Changing a nanobody against a DUF4440 protein, side chain by side chain

A phenylalanine projects from a strand of the DUF4440 domain-containing protein from Bacillales, within reach of two loops of a nanobody. Around it lie hydrophobic side chains, a helix and a polar loop. All structures here are computed, and every verdict on binding comes from a prediction about the interface, not a measurement.

Target sequence: MNFERTHDAFIKDWQEAMHSGDTTKLENMTDDYTVVFYDENVLEPATFTKAEAIAGMRSSAADLKGMKKRFDDRVISMKTETRAVVFYRMHIIHEGRSLAELFTIEHWTEEEGQWLLAAEIQQRVR

Starting nanobody: DVQLQESGGGLVQAGGSLRLSCAASGSIKLFFNVGWWRQAPGKEREFVARIIIGGLIDLADSVKGRFTISIDSAENTLALQMNRLKPEDTAVYYCFADLIRDYWGQGTQVTVSS

Modelled complex:
Amino acid sequence: MNFERTHDAFIKDWQEAMHSGDTTKLENMTDDYTVVFYDENVLEPATFTKAEAIAGMRSSAADLKGMKKRFDDRVISMKTETRAVVFYRMHIIHEGRSLAELFTIEHWTEEEGQWLLAAEIQQRVR
Amino acid sequence: DVQLQESGGGLVQAGGSLRLSCAASGSIKLFFNVGWWRQAPGKEREFVARIIIGGLIDLADSVKGRFTISIDSAENTLALQMNRLKPEDTAVYYCFADLIRDYWGQGTQVTVSS
């Protein structure tokens, strides 16, 4: 399955980015990409555009360099040959400790032979 | 255990500026959320601004374009720069940090006169 291999590489690219501070390989998103962040401490969810998400990724990789992401319980659901949904629990790890846990839903679409991240939902669970 | 202490509140004329600071006993950039809430007399506490650990800045609609939030890593402080203040901004402002549990400061009074 080409998509599962693509997503394995995406996870690996996250670990590389957290080490190097360079998020370029992660920035393959559709033009209308959004991420919605849910957190019980704030009444309204926070919604970010592609440009805002890329800026946040770059800032995060630079500021949190040396931290790790652990992706647990991943499920890949192929909706069509060109659309996939991925679920996982993601931990942000610093010095062996989990600082946060997020339940993540990713929507992916294939355009012109390339898989692009089209939308993301993140729910803080810890 | 995390201790948070706000400073920088006071009286200011409408249209003026104030800068709030929050000092933390732990490394502030490692908190999942760090930000500001405010409470006016007789009202519920309301969200003002936060930085999410991924570097994402989230501002309440009522302060967008007027308030700026930032972390000074060298001083380990969270700042809220408040410009073009309005009487409606009058409130006690609370520093907030979120890691394993919620941590709140004691609050600093901001009063904006007409």

Residues are numbered sequentially along each chain, not by an antibody scheme. That phenylalanine is target Phe37, touched initially by binder Phe32 in CDR1 and Ile52 in CDR2. CDR3 reaches target Asn41, Leu99 and Arg124. Each mutant is compared with the current lead, which begins as the starting nanobody, and all changes are in the binder.

The first mutant, p.Leu56Phe in CDR2, ranks far higher. Leucine rests against target Phe48 and Gly56; phenylalanine keeps both and adds Phe37, Ala53 and Met57. The broad ring probably fills the space between strands and helix better. Binder Ile53 and Gly54 also gain backbone hydrogen bonds to target Ser60 and Ser59, although Phe32 and Trp37 of the binder give up some packing. This mutant becomes the current lead.

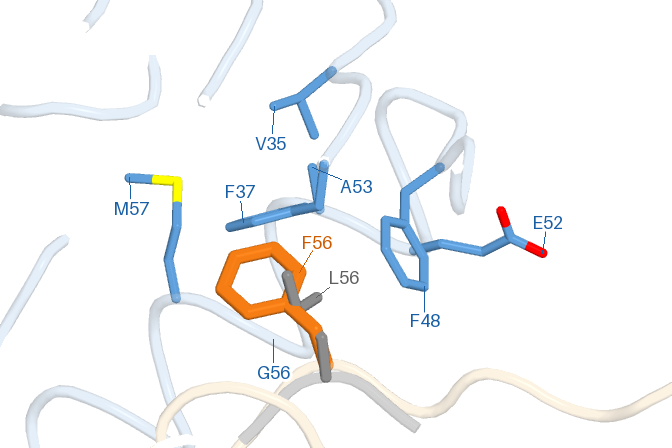
The p.Leu56Phe change among target Phe37, Phe48, Ala53, Gly56 and Met57, with the old side chain gray, the new one orange and target residues blue. In every panel, a dashed line is a polar contact in that particular model; the text goes by what most predictions agree on, which may be fewer bonds.

Combining p.Ile52Thr with p.Phe56Leu ranks far lower, and no reliable binding arrangement emerges. In the current lead, both CDR2 residues lie against target Phe37 and Phe48. The reversion removes the helpful ring while threonine makes its neighbour smaller and more polar, but their separate effects cannot be read here.

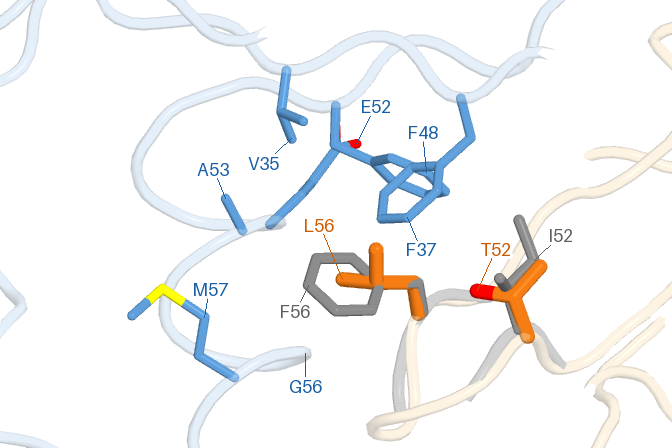
The p.Ile52Thr and p.Phe56Leu changes, laid onto the earlier pose, near target Phe37, Phe48 and Met57.

With p.Phe32Gly in CDR1, the design ranks much lower. The ring normally covers target Ala100, Leu102 and the side chain of Arg124. Glycine offers no side chain and may also loosen the loop. The resulting pose is too uncertain to interpret.

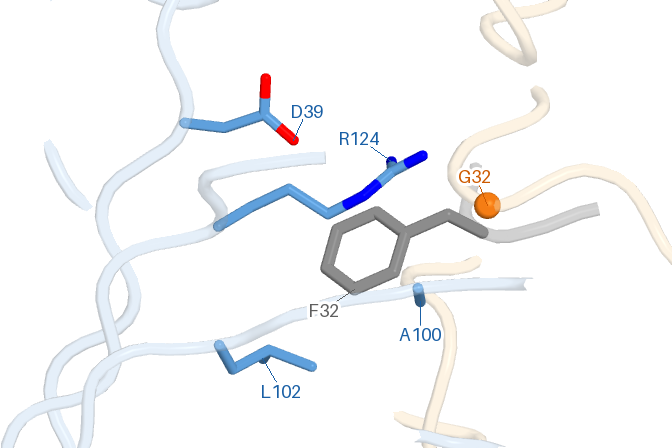
The p.Phe32Gly change beside target Ala100, Leu102 and Arg124.

The p.Phe56Ile mutant also ranks far lower, with no dependable pose. Isoleucine is hydrophobic, but like leucine it lacks a flat ring to span target Phe37, Phe48 and the helix. Shape and size seem to matter here as well as hydrophobicity.

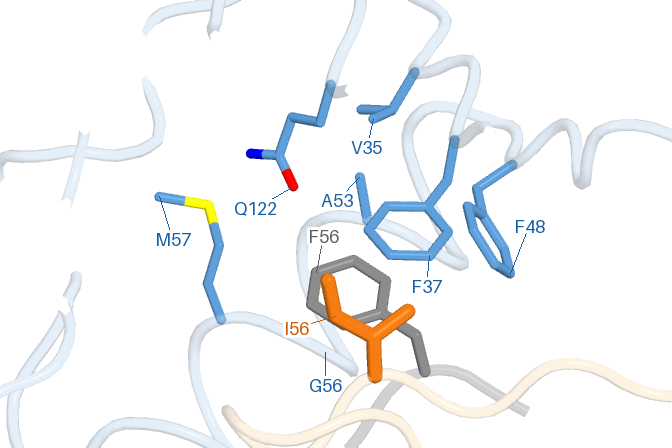
The p.Phe56Ile change near target Phe37, Phe48, Ala53 and Met57.

Together, p.Phe32Gly and p.Asn33Asp rank much lower, and the binder cannot be placed with confidence. Binder Asn33 hydrogen bonds to target Asp39, so aspartate could set two negative charges side by side. Since the glycine alone already causes a large drop, the aspartate's own cost is unknown.

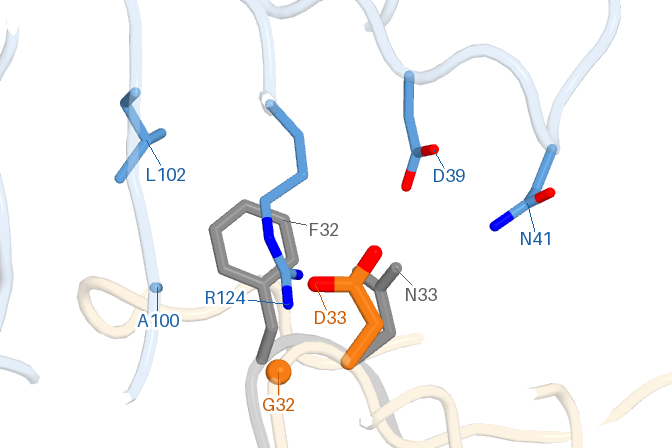
The p.Phe32Gly and p.Asn33Asp changes near target Asp39, Leu102 and Arg124.

Introducing p.Ile52Arg in CDR2 ranks far lower. Isoleucine nestles against target Phe37 and Phe48, where a long, charged side chain would probably be hard to accommodate. No trustworthy pose is available to check that explanation.

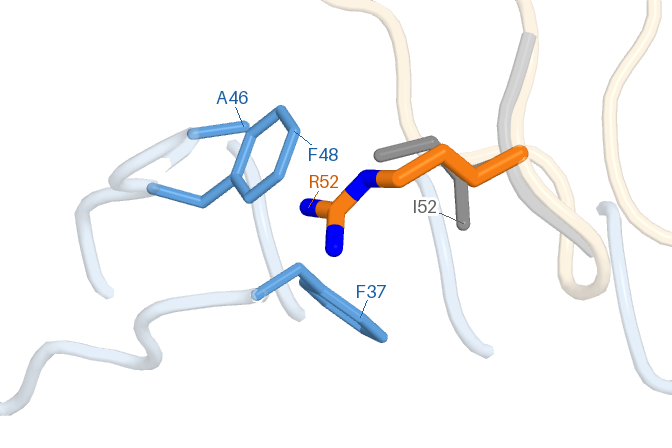
The p.Ile52Arg change, laid onto the earlier pose, beside target Phe37, Ala46 and Phe48.

Next door, p.Ile53Phe ranks lower. The backbone hydrogen bond to target Ser60 and the contact with Ile92 survive, but the side chain trades Phe37 for Leu64, and binder Phe32 slips off target Ala100. The ring may be too bulky to sit where isoleucine does.

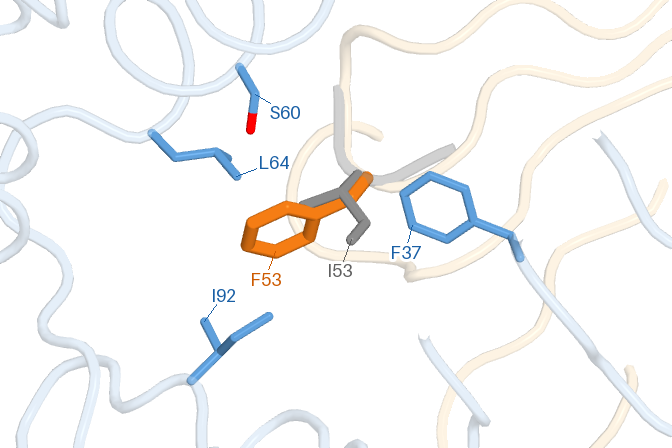
The p.Ile53Phe change among target Phe37, Ser60, Leu64 and Ile92.

A mutant carrying p.Arg50Trp in CDR2 and p.Leu99Asp in CDR3 ranks far lower and yields no credible pose. In the current lead, binder Arg50 forms a salt bridge with target Asp39 and leans on Val42, and tryptophan cannot supply that charge. Binder Leu99 touches target Leu99 and makes a backbone hydrogen bond to Arg124. This mutant alone cannot assign the loss to either change.

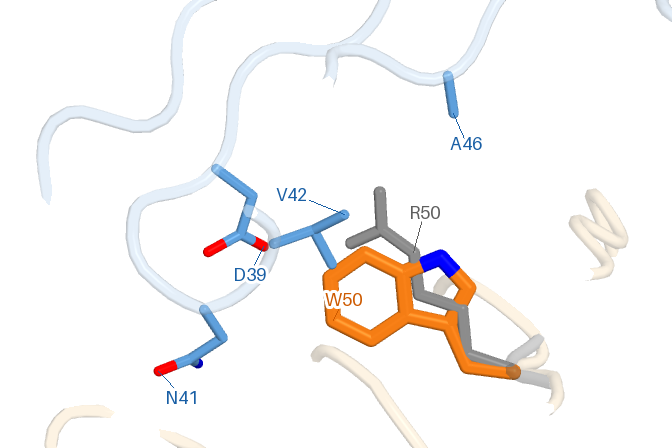
The p.Arg50Trp change, laid onto the earlier pose, near target Asp39, Asn41 and Val42.

The pairing of p.Phe32Tyr in CDR1 with p.Ile100Ser in CDR3 ranks higher. Tyrosine covers target Ala100, Leu102 and Arg124 just as phenylalanine does. Isoleucine only grazes target Arg97, and serine has no lasting partner, so the contacts do not explain the gain. Both changes pass into the current lead.

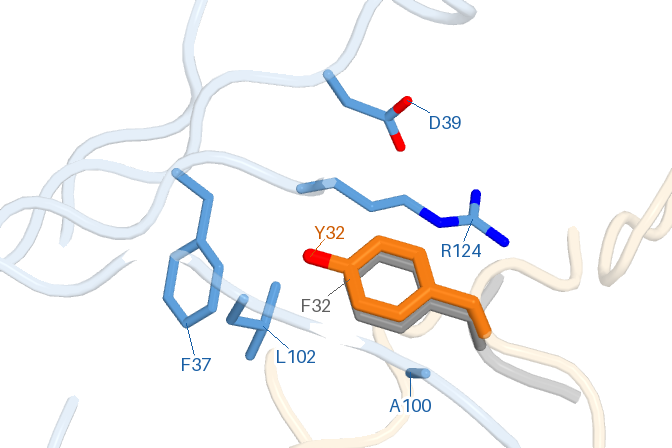
The p.Phe32Tyr change near target Phe37, Ala100, Leu102 and Arg124.

With p.Asp58Ser in CDR2 and p.Asp102Val in CDR3, the design ranks about level. Position 58 goes from resting on target Ala46 to brushing Ala46 and Phe48, while position 102 swaps a hydrogen bond to target Asn41 for packing against it. Binder Arg50 gains a hydrogen bond to the backbone of target Glu44, and binder Phe96 reaches target Val42. Gains and losses may cancel, and neither change is kept.

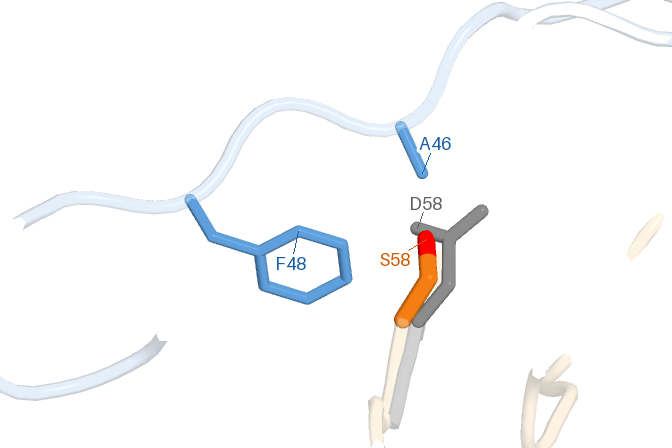
The p.Asp58Ser change beside target Ala46 and Phe48.

The ranking scarcely moves with p.Phe96Leu in CDR3. Phenylalanine only skims target Asn41 and leucine makes no persistent contact, so there seems little to lose. Framework Phe47 of the binder picks up target Val42, but the current lead stands.

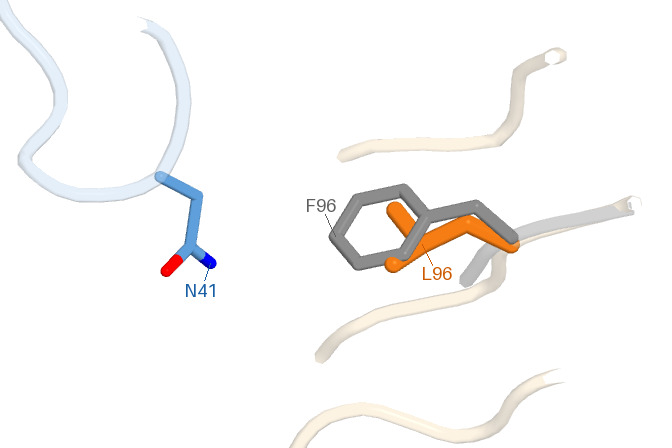
The p.Phe96Leu change near target Asn41.

The reversion p.Tyr32Phe ranks about the same. Either ring lies on target Ala100, Leu102 and Arg124, so the hydroxyl appears dispensable. This suggests that the earlier gain owes more to p.Ile100Ser, perhaps through removal of an exposed hydrophobic side chain. Tyr32 stays.

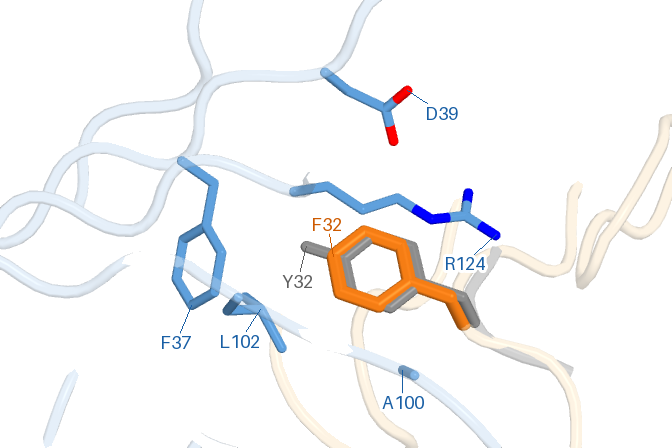
The p.Tyr32Phe change near target Ala100, Leu102 and Arg124.

Making p.Leu30Ser in CDR1 alongside p.Gly55Arg in CDR2 ranks far lower. Leucine contacts target Met67, His94 and Leu99, whereas serine merely grazes Leu99. Glycine sits lightly by the target helix, and arginine instead forms a salt bridge with target Glu120. Despite some new CDR1 contacts, binder Ile52 loses target Phe48, Phe56 loses target Gly56, and Ile53 loses its hydrogen bond to target Ser60. Either change could be responsible, and the new salt bridge does not make up the deficit.

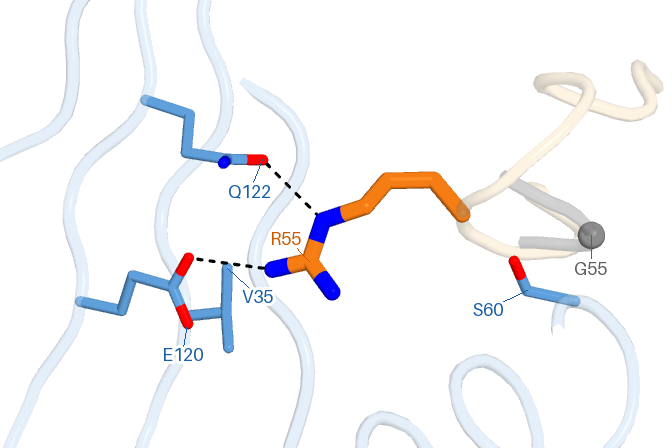
The p.Gly55Arg change, with the old binder laid onto the new pose, near target Ser60, Glu120 and Gln122.

On its own, p.Leu99Asp in CDR3 ranks higher. Aspartate retains the contact with target Leu99 and the backbone hydrogen bond to Arg124, and adds a salt bridge with Arg97. That charge pairing plausibly explains the gain, even as binder Leu30 leaves target Leu99. It also points to p.Arg50Trp as the likelier problem in the earlier pair, though the background has since changed. Asp99 joins the current lead.

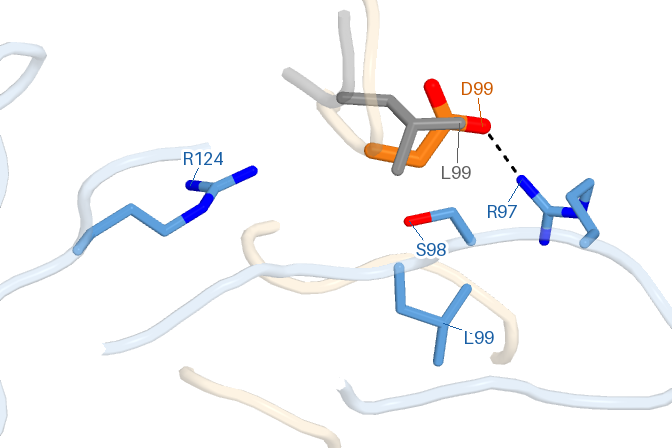
The p.Leu99Asp change beside target Arg97, Leu99 and Arg124.

Enlarging the CDR1 ring with p.Tyr32Trp ranks roughly even. Tryptophan preserves the contacts with target Ala100, Leu102 and Arg124, reaches Phe37 and Ile92, and hydrogen bonds to Asp39. The contacts do not reveal why these additions bring no predicted benefit. Tyrosine is retained.

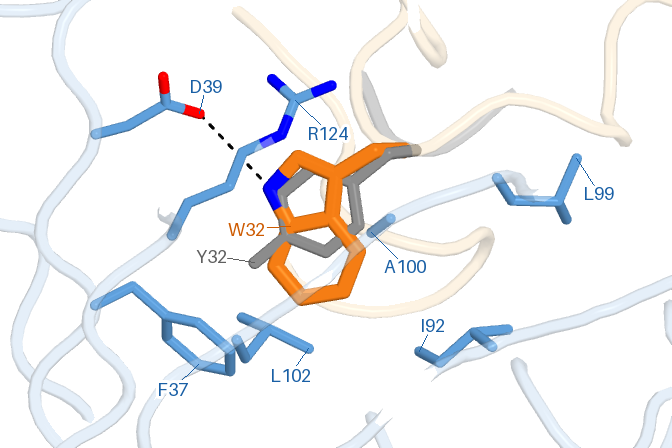
The p.Tyr32Trp change among target Phe37, Asp39, Ile92, Leu102 and Arg124.

The combination of p.Asp58Leu and p.Phe96Leu ranks much lower. Leucine at 58 hardly reaches target Ala46, on which aspartate rests, and position 96 loses its faint touch on target Asn41. Binder Phe47, Ile53 and Asp99 also lose packing. Because p.Phe96Leu is neutral in an earlier background, suspicion falls on Leu58 or the combination. Serine at 58 is tolerated in another pair, so leucine's hydrophobic bulk may matter more than the missing charge.

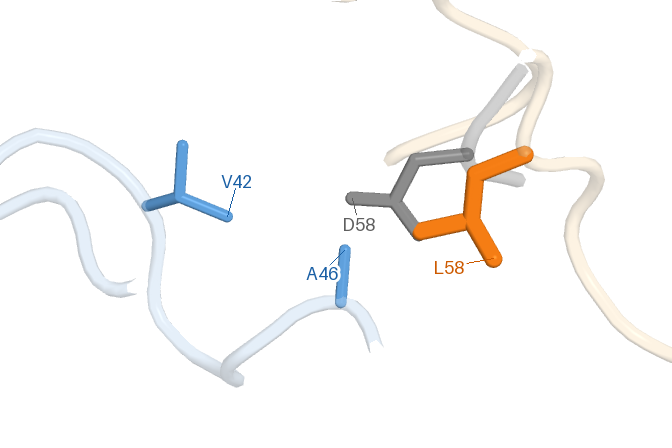
The p.Asp58Leu change near target Val42 and Ala46.

For p.Lys29Asn in CDR1, the rank is essentially unchanged. Lysine lies against target Asp63 and forms a salt bridge with it, while asparagine only brushes Asp63 and Leu64. The bridge may be worth little because water competes for both charges. The current lead keeps Lys29.

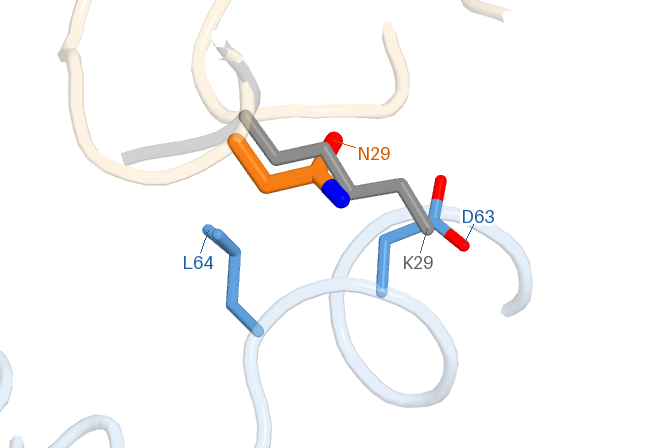
The p.Lys29Asn change beside target Asp63 and Leu64.

The p.Asp98His mutant, altered in CDR3, ranks far lower. Aspartate hydrogen bonds to target Asn41 and forms a salt bridge with Arg124, while histidine keeps only a faint touch on Arg124. Binder Phe47 and Arg50 also lose target Val42, although the framework gains Leu43. The aspartate's polar links appear to outweigh any repulsion from nearby target Asp39.

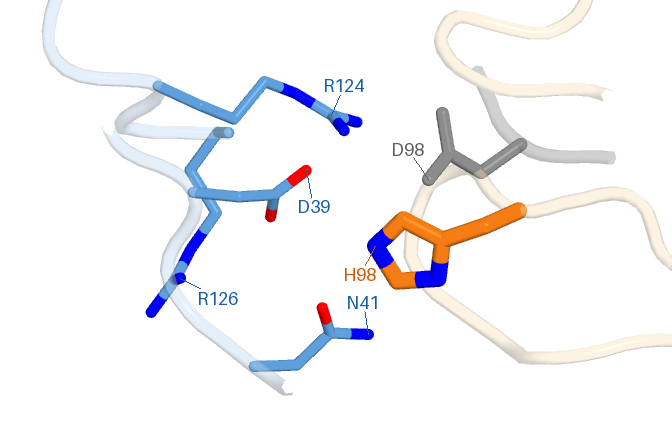
The p.Asp98His change among target Asp39, Asn41, Arg124 and Arg126.

With p.Ile57Trp in CDR2, the design ranks much the same. Isoleucine skims target Phe48, and tryptophan just skims Phe48 and Ser59, while binder Phe56 loses target Met57. The added bulk seems to find nothing to fill, and it is not kept.

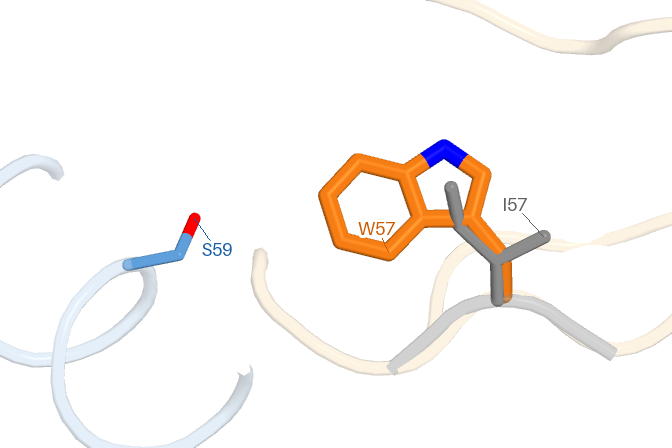
The p.Ile57Trp change near target Ser59.

The best design overall carries p.Phe32Tyr, p.Leu56Phe, p.Leu99Asp and p.Ile100Ser. It ranks far higher than the starting nanobody, and its interface is predicted with confidence.

Final nanobody: DVQLQESGGGLVQAGGSLRLSCAASGSIKLFYNVGWWRQAPGKEREFVARIIIGGFIDLADSVKGRFTISIDSAENTLALQMNRLKPEDTAVYYCFADDSRDYWGQGTQVTVSS

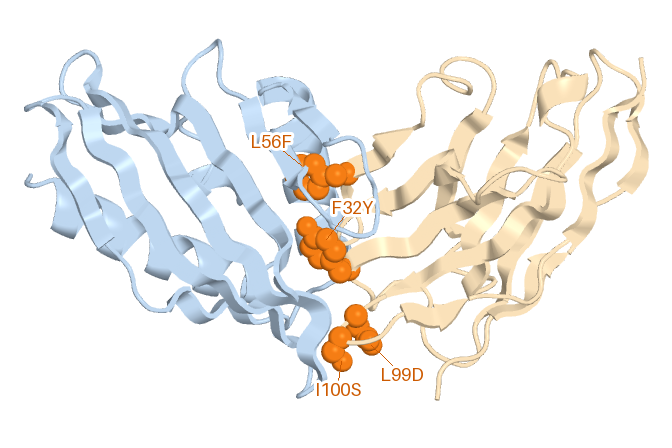
The whole final complex, with the target pale blue, the binder pale orange and side chains that differ from the start as orange spheres.

Against this target, the predictions favor a closely fitted hydrophobic centre with well-placed charges around it. Binder position 56 does best with phenylalanine, set between target Phe37, Phe48 and the helix, and isoleucine is the best residue tried at both 52 and 53. Position 32 needs an aromatic ring over target Ala100, Leu102 and Arg124, with phenylalanine, tyrosine and tryptophan faring alike. In CDR3, the predictions favor Asp98 facing target Asn41 and Arg124, Asp99 facing Arg97, and probably a small polar residue at 100. Binder Arg50, paired with target Asp39, also looks worth keeping.

The changes to avoid are glycine at 32, arginine at 52, phenylalanine at 53, leucine or isoleucine at 56 and histidine at 98. Tryptophan at 50, leucine at 58, and serine at 30 with arginine at 55 are suspect, though seen only in pairs. Positions 29, 57 and 96 tolerate the single changes tried, and an extra contact does not by itself improve predicted binding.